# Side-chain recognition between a nanobody and YlxQ

The target was the putative ribosomal protein YlxQ from Bacillota.

Target sequence: MNEERLYSFLGIIKKAGKLAAGYNNCIFDIKKDKCKLLIIAENASDNTKDKFESLCKGRKLSYFIFGDKERLGSCIGKASMSVLAIKDENMSKVVQSMFE

Starting nanobody, numbered sequentially along the chain: QVQLVESGGGLVQPGGSLRLSCAASGFPSGSFGTYAMGWFRQAPGQGLEAVAAISSFGGSTYYADSVKGRFTISRDNSKNTLYLQMNSLRAEDTAVYYCAAGQTSVERLRRRVEYWGQGTLVTVSS

Computed backbone of the complex, before any changes:
């Protein structure tokens, strides 16, 4: 699997209006059951990882640890992002297939 | 249900090499690659030590200071397999080695192991 393909696809999801970015936005979408797949940066803080790992496991929401804050931010036209939430079921399945 | 099965342990002389494998099964389709994987070991009379860990994509690794430069962790997600290449083995590397998996970052895996293997014995002795 090529990491650049995933970063590029995240940009497409953002342009489609199906991506939430940032700590508070992702928590909001998870609690409203709008998040289908969560991505947490490898270099996110321990507090961020603790919060989101726990939240996802409690709700049986799929997630994975991937990339770094700088690249997650830049691939969607922002500076730095510790967490991204994919809000579309089909797009989340495309992302999950990249890990196979 | 997830199972991790180690192999490749055995008796080896100091300075020798071994390659451990960990075959994973029971992960939902496509999910093995979302787990960080690691090797832990327990020597006789000692506590459990994290030896090496590798991120879901293999882009990040961790090594204990005692094994840096001698051990190499790797994974093949198409085969659901984790590896540990152990070179320049020493008597103090003698231990039971356990494969571990967790949906977390490599530095947090020690605290966040979700699945353990049964272990494989490595004995380094003349």
């Amino acid at each position: 699997m090529n990491e650049e393909r995933l970063y590029s696809f995240l940009g497409i999801i953002k342009k489609a209006g199906k991506l939430a970015a940032g700590y508070n936005n992702c928590i909001f979408d998870i609690k409203k059951d709008k998040c289908k797949l969560l991505i947490i940066a490898e270099n996110a803080s321990d507090n961020t990882k603790d919060k989101f790992e726990s939240l996802c496991k409690g709700r049986k929401l799929s997630y994975f640890i991937f990339g770094d804050k700088e690249r997650l931010g830049s691939c969607i036209g922002k500076a730095s992002m510790s967490v991204l939430a994919i809000k579309d079921e089909n797009m989340s399945k495309v992302v999950q297939s990249m890990f196979e | 249900q997830v199972q991790l099965v180690e192999s490749g342990g055995g008796l080896v002389q100091p300075g020798g090499s071994l390659r451990l494998s960990c075959a994973a099964s029971g992960f939902p389709s496509g999910s093995f690659g979302t787990y960080a994987m690691g090797w832990f070991r327990q020597a006789p009379g000692q506590g459990l030590e994290a030896v090496a860990a590798i991120s879901s994509f293999g882009g990040s690794t961790y090594y204990a200071d005692s094994v840096k430069g001698r051990f190499t962790i790797s994974r093949d997600n198409s085969k659901n397999t984790l590896y540990l290449q152990m070179n320049s083995l020493r008597a103090e590397d003698t231990a039971v080695y356990y494969c571990a998996a967790g949906q977390t970052s490599v530095e947090r895996l020690r605290r966040r192991v979700e699945y353990w293997g049964q272990g494989t014995l490595v004995t380094v002795s003349s």

All structures and changes in binding described here were computed by a model, and none was measured.

## The CDR3 arginines

In the first trial, the complex carrying R108M+R112N was predicted to be far less stable than that of the starting design, which served as the baseline. Both arginines lay in the binder's CDR3 loop. Arg108 had formed salt bridges with target Asp46, Asp50 and Glu53 while resting against Lys49, and Arg112 had also paired with Asp50 and Glu53. With neutral replacements, the binder could not be placed reliably on the target. This acidic helical surface probably needed a positive partner, and the edits were dropped.

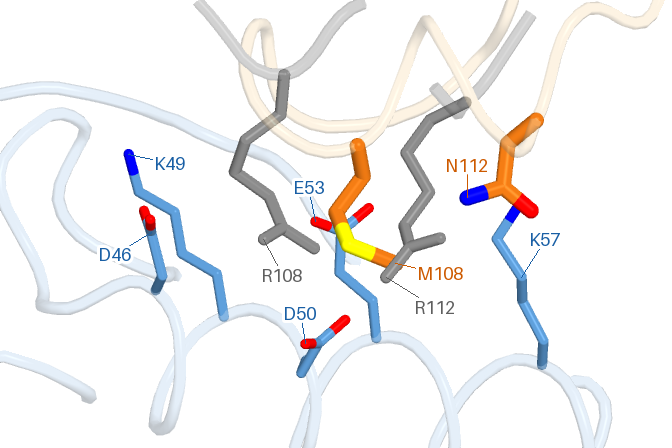
R108M+R112N beside target Asp46, Lys49, Asp50 and Glu53, with old side chains in gray, new ones in orange and target residues in blue. Here and below, any dashes link polar atoms that lie close in one sampled model; some don't hold up in repeat predictions, and the text doesn't count them.

Judged against the baseline, the Q103F+R108Y variant's modelled hold on the target was far looser. Gln103 in CDR3 had lain against target Tyr63 and made hydrogen bonds with it involving the backbones of both residues. Phenylalanine lacked its polar amide, and tyrosine lacked the charge of Arg108. No dependable structure emerged to show which loss mattered more.

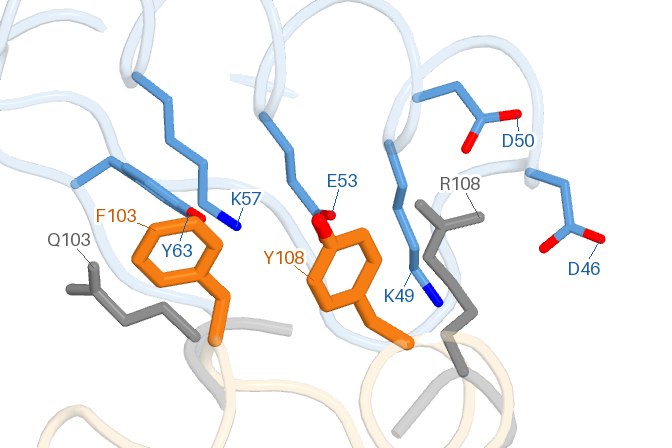
Q103F+R108Y overlaid on the baseline pose, near target Asp46, Asp50, Glu53 and Tyr63.

## CDR2 and the small polar residues of CDR3

When F57H+S105G was applied, predicted binding weakened sharply. Phe57 in the binder's CDR2 had nestled against a hydrophobic patch of target Met1, Phe66 and Phe99, while Ser105 in CDR3 had touched target Lys49 and hydrogen-bonded to it. The variant's position was uncertain. A more polar ring on the patch, the missing hydroxyl or a more flexible loop could each have contributed.

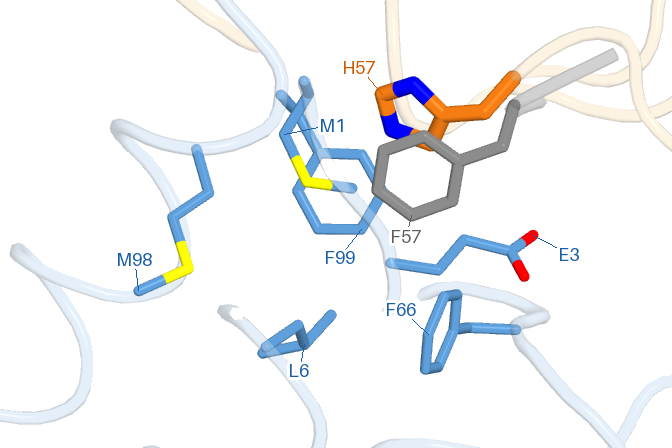
F57H superimposed on the baseline pose, with target Met1, Phe66 and Phe99.

Following T104L+R112K, the binder was expected to bind far less tightly. Its Thr104 had hydrogen-bonded to target Glu53, which a leucine side chain could not do. Lysine kept the charge at 112 but gave up the broad guanidinium group that suits carboxylates such as target Asp50 and Glu53. The new contacts could not be established, nor the effects of the edits separated.

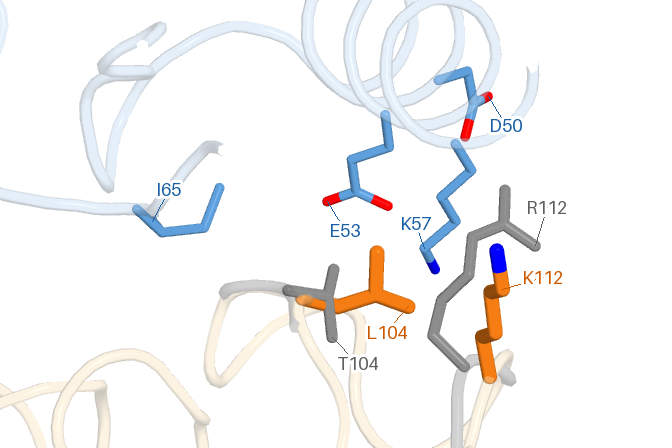
T104L+R112K laid over the baseline pose, near target Asp50, Glu53, Lys57 and Ile65.

T104M alone greatly weakened computed binding and left no trustworthy arrangement of the complex. This trial showed that binder position 104 was sensitive in its own right. Methionine removed the hydroxyl available to target Glu53 and added length, so lost hydrogen bonding and crowding were both plausible causes.

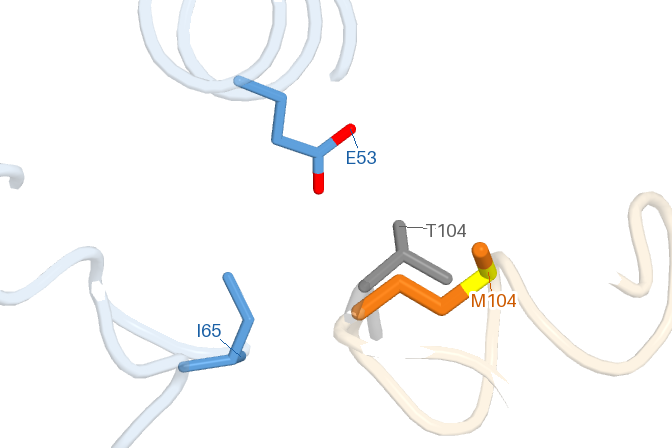
T104M with target Glu53 and Ile65.

The F57L+S60V variant was compared with the baseline, still the starting design, and its predicted binding was judged better. In CDR2, Leu57 gave up contact with target Met1 but stayed against Phe66 and Phe99. Val60 settled against target Glu42, which serine had only grazed, and binder Val106 gained a backbone hydrogen bond to the same glutamate. A closer fit around Glu42 may have explained the gain, though neither edit was tested alone. Both were carried forward as the new baseline.

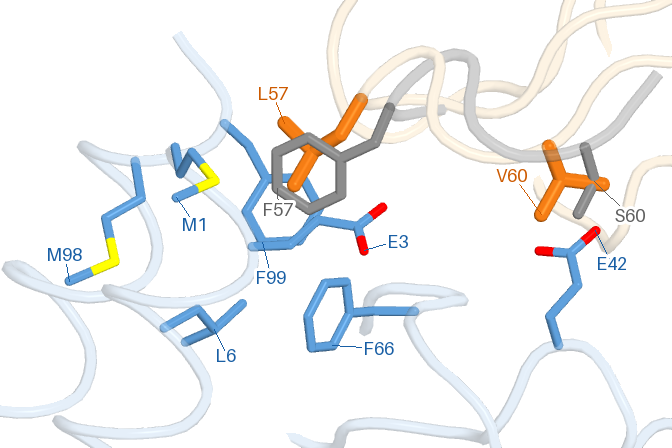
F57L+S60V with target Met1, Glu42, Phe66 and Phe99.

## CDR3 along the charged helix, and its CDR2 neighbors

Carrying S105N+E107D, the modelled complex appeared far less stable than the new baseline. Binder Ser105 had fitted against target Glu42 and Lys49, hydrogen-bonding to the lysine. Binder Glu107 had formed a salt bridge with Lys49 while lying near the like charge of Asp46. These chemically modest edits enlarged one side chain and shortened the other, and no clear binding mode remained, suggesting that geometry mattered as well as polarity.

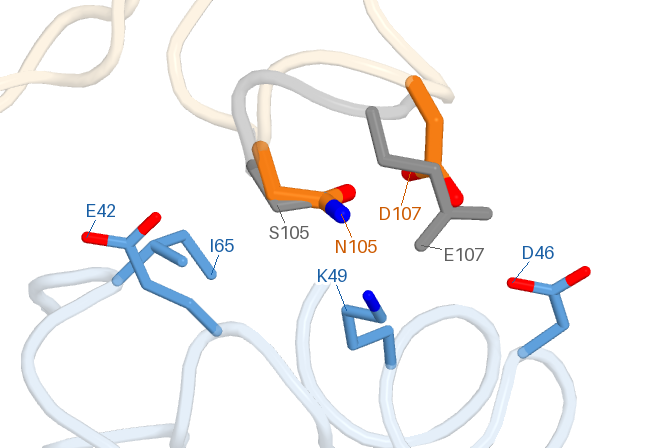
S105N+E107D with target Glu42, Asp46 and Lys49.

Relative to the baseline, the T104K variant's predicted grip was far looser. A lysine might have seemed a natural partner for target Glu53, to which Thr104 had hydrogen-bonded, but the model found no convincing placement for the binder. Taken with T104M, this suggested that the site accepted long side chains poorly, even one of complementary charge.

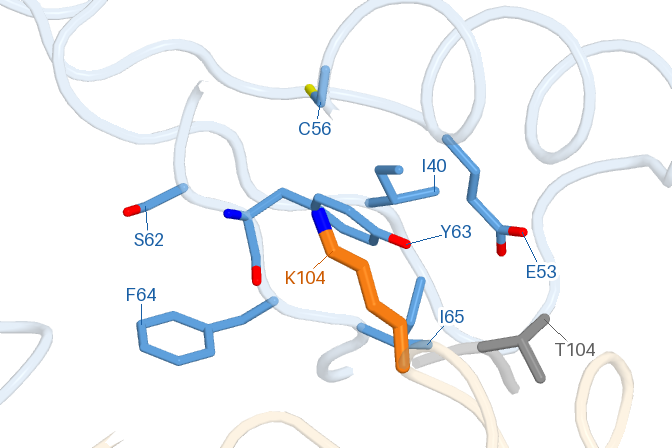
T104K overlaid on the baseline pose, among target Ile40, Glu53, Cys56, Tyr63 and Ile65.

With Q103I+R111Y applied, association with the target was expected to weaken greatly. Binder Gln103 had been hydrogen-bonded to target Tyr63, and in this baseline Arg111 of CDR3 had formed a salt bridge with target Asp46. Isoleucine offered no side-chain hydrogen bond and tyrosine no positive charge. Either could have been responsible, and the predicted structure was too uncertain to decide.

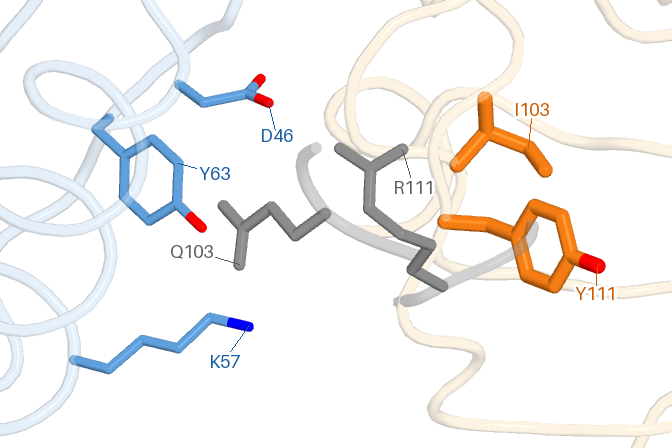
Q103I+R111Y superimposed on the baseline pose, with target Asp46, Lys57 and Tyr63.

Following T104S+R108Y, the nanobody was predicted to bind much less tightly, with no well-defined pose. Serine retained a hydroxyl that could in principle reach target Glu53, whereas tyrosine could not reproduce the salt bridges of binder Arg108. The arginine was therefore the likelier loss, although a role for the threonine methyl group was not excluded.

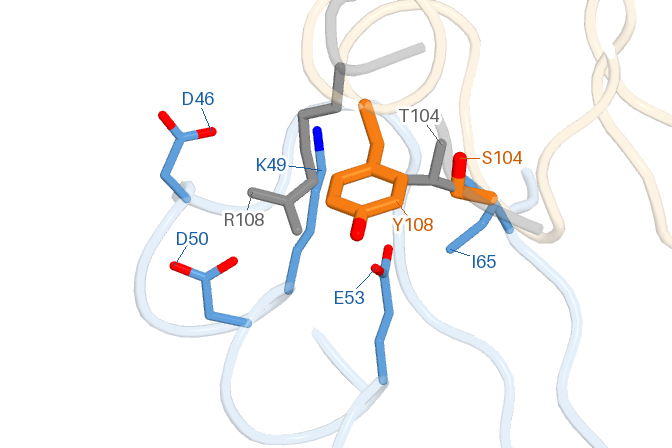
T104S+R108Y laid over the baseline pose, near target Asp46, Asp50, Glu53 and Ile65.

S105V+R108N severely weakened modelled binding. Valine put a branched, nonpolar group where binder Ser105 had hydrogen-bonded to target Lys49. Asparagine put a short, neutral one where Arg108 had spanned the acidic residues of the helix. The variant could not be positioned reliably, consistent with the removal of neighboring polar anchors.

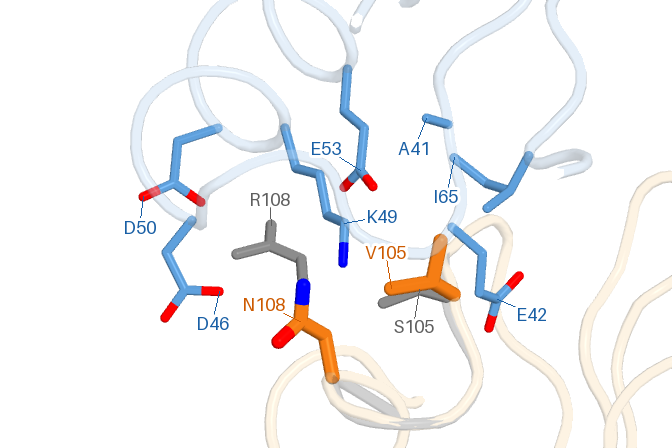
S105V+R108N overlaid on the baseline pose, with target Glu42, Asp46, Lys49, Asp50 and Glu53.

The S105D variant was assessed against the baseline, and its computed binding was far worse. Aspartate might have paired with target Lys49, but no credible complex was obtained. Because binder Ser105 had also lain against target Glu42, charge repulsion was one possible cause. More broadly, every replacement tried here was consistent with a snug site suited to a small hydroxyl-bearing residue.

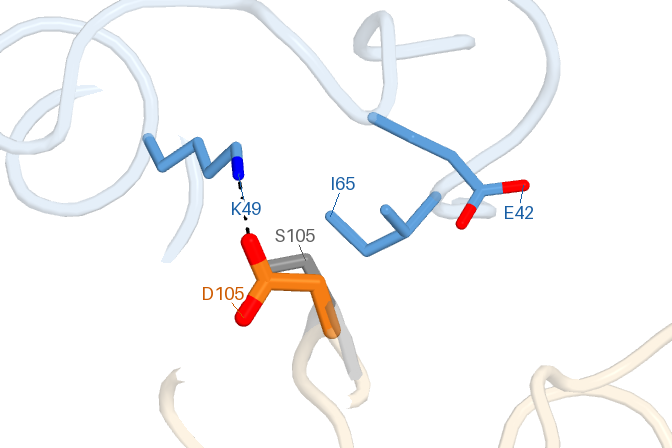
S105D with target Glu42, Lys49 and Ile65.

With V60I+R108S, the predicted complex appeared much less stable than the baseline. Isoleucine only slightly enlarged the CDR2 side chain resting on target Glu42, while serine removed both the reach and the charge of binder Arg108. The latter seemed the more probable cause. With the binding geometry unresolved, the trial said little about isoleucine at 60.

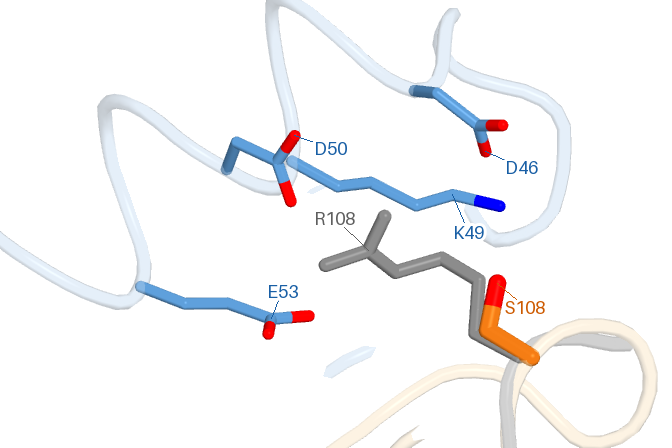
R108S superimposed on the baseline pose, with target Asp46, Lys49, Asp50 and Glu53.

Set against the baseline, the G59Y+T104L variant's computed hold was far looser. Gly59 in CDR2 had only brushed target Glu3, and tyrosine added a large ring there. Leucine again removed the hydroxyl that binder Thr104 had offered to target Glu53. No reliable pose resulted, and since the sensitivity of position 104 could have accounted for that, the effect of Tyr59 remained unknown.

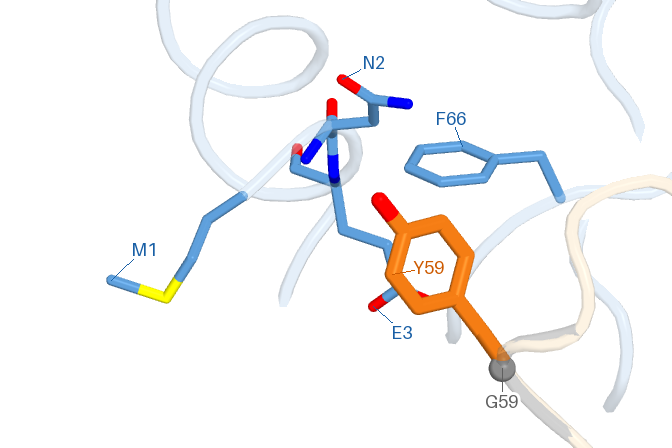
G59Y laid over the baseline pose, near target Met1, Asn2, Glu3 and Phe66.

When R108N was applied alone, predicted binding weakened drastically and the binder had no settled position. This trial isolated a residue previously changed only in pairs. Asparagine could form hydrogen bonds, but it apparently could not stand in for a long, positive side chain that lay along target Lys49 and bridged to Asp46, Asp50 and Glu53.

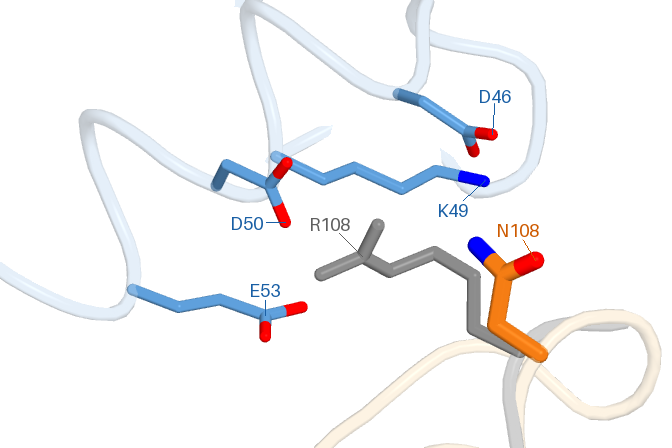
R108N overlaid on the baseline pose, with target Asp46, Lys49, Asp50 and Glu53.

## The aromatic patch and the charged rim

Following L57F+Q103K, the binder was expected to bind about as tightly as the baseline. The restored Phe57 kept target Phe66 and Phe99 and also reached Met1, Glu3, Leu6 and Met98, while binder Thr34 gained contact with Phe99. Lys103 preserved the packing and hydrogen bonds with target Tyr63. However, binder Thr104 lost its hydrogen bond to Glu53, and binder Glu114 its salt bridge to Lys57. Wider packing may have offset these polar losses, and the edits were not retained.

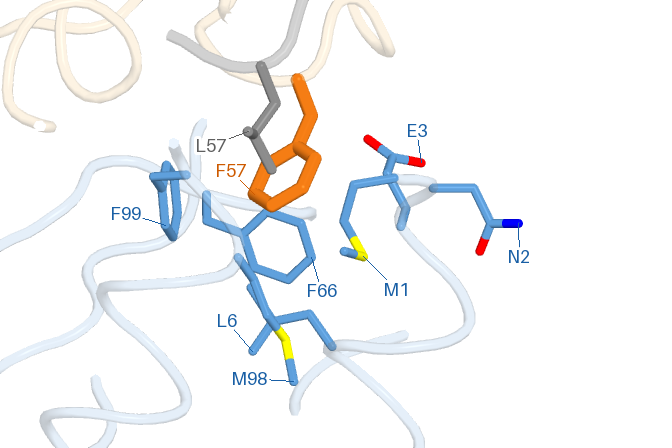
L57F among target Met1, Glu3, Leu6, Phe66, Met98 and Phe99.

V60S+E114D weakened predicted binding. Binder Ser60 hydrogen-bonded to target Glu42 in place of valine's packing, and the shorter Asp114 in CDR3 scarcely reached target Lys57, with which glutamate had formed a salt bridge. Binder Arg112 gained a bridge to Glu53, evidently without making up the difference. Either edit could have carried the cost, and the baseline kept Val60 and Glu114.

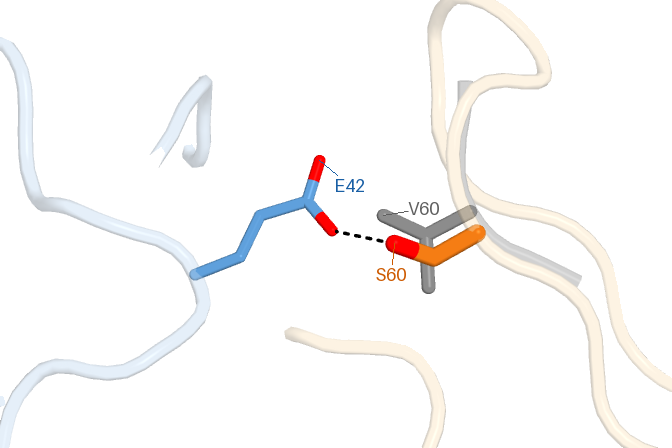
V60S beside target Glu42.

The T34S variant was weighed against the baseline, and its modelled binding was judged far better. This CDR1 residue rested on target Phe64 both before and after losing its methyl group, and the only other change was that binder Arg112 lost its salt bridge to target Asp50. The contacts did not explain so large a gain. T34S was carried into the baseline.

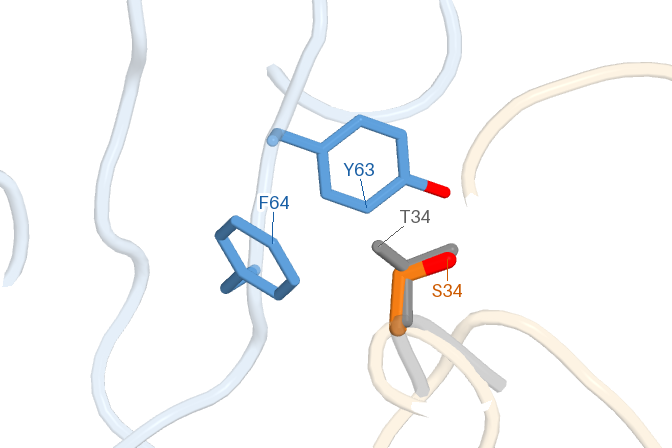
T34S with target Tyr63 and Phe64.

Carrying E107S+R111H, the complex was predicted to be more stable than the baseline containing Ser34. In that baseline, binder Glu107 had sat near the like charge of target Asp46, without its earlier bridge to Lys49. Ser107 was neutral and only skimmed target Glu42 and Lys49. His111 made no persistent contact where arginine had paired with Asp46, while binder Arg112 regained its bridge to Asp50. Relief of repulsion may have outweighed the lost pairing, but the edits were not separated. Both were kept.

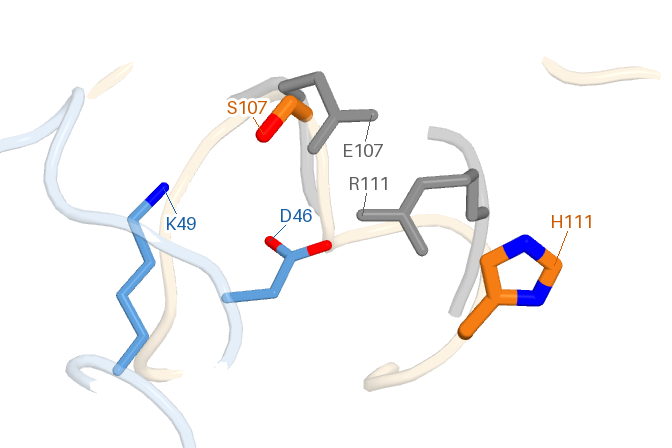
E107S+R111H with target Asp46 and Lys49.

## The whole interface

The best design overall carried T34S+F57L+S60V+E107S+R111H. It was predicted to bind far better than the starting nanobody, and its interface was modelled with confidence.

Final sequence: QVQLVESGGGLVQPGGSLRLSCAASGFPSGSFGSYAMGWFRQAPGQGLEAVAAISSLGGVTYYADSVKGRFTISRDNSKNTLYLQMNSLRAEDTAVYYCAAGQTSVSRLRHRVEYWGQGTLVTVSS

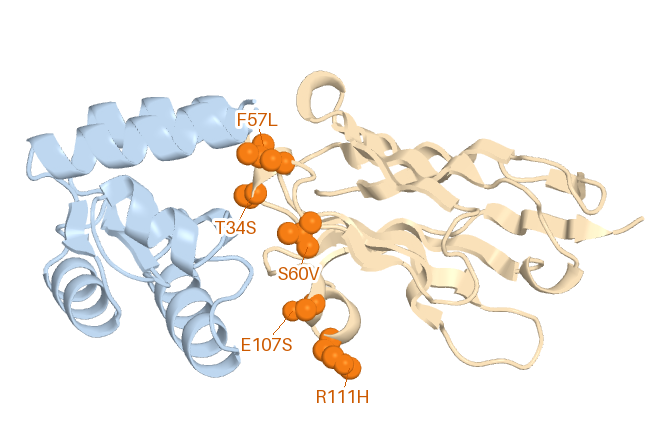
The whole final complex, with the target in pale blue, the binder in pale orange and side chains that differ from the start as orange spheres.

The predictions favored a CDR3 that met the target's charged helix with precisely sized side chains. The clearest preferences, each supported by a single edit, were for Arg108 across target Asp46, Asp50 and Glu53, for Thr104 at Glu53, and for Ser105 at Lys49. Around this core, binder Arg112 paired with Asp50, Glu114 with Lys57, and the backbone of Val106 bonded to Glu42. Binder Gln103 held the target strand at Tyr63, a role that lysine also filled in one paired trial.

Outside CDR3, the predictions favored serine at 34 against target Phe64, a hydrophobic leucine or phenylalanine at 57 against Phe66 and Phe99, and valine at 60 against Glu42, although the evidence for 57 and 60 came from paired edits. Binder Ser56 and framework Asn77 also contacted target Phe99 but were never varied. A neutral residue at 107, where glutamate had lain near target Asp46, was favored in combination with histidine at 111. The changes to avoid, on these predictions, were removing the long, positive side chain at 108, placing long residues at 104 and replacing the small serine at 105, even when the new charge looked complementary to a nearby target residue.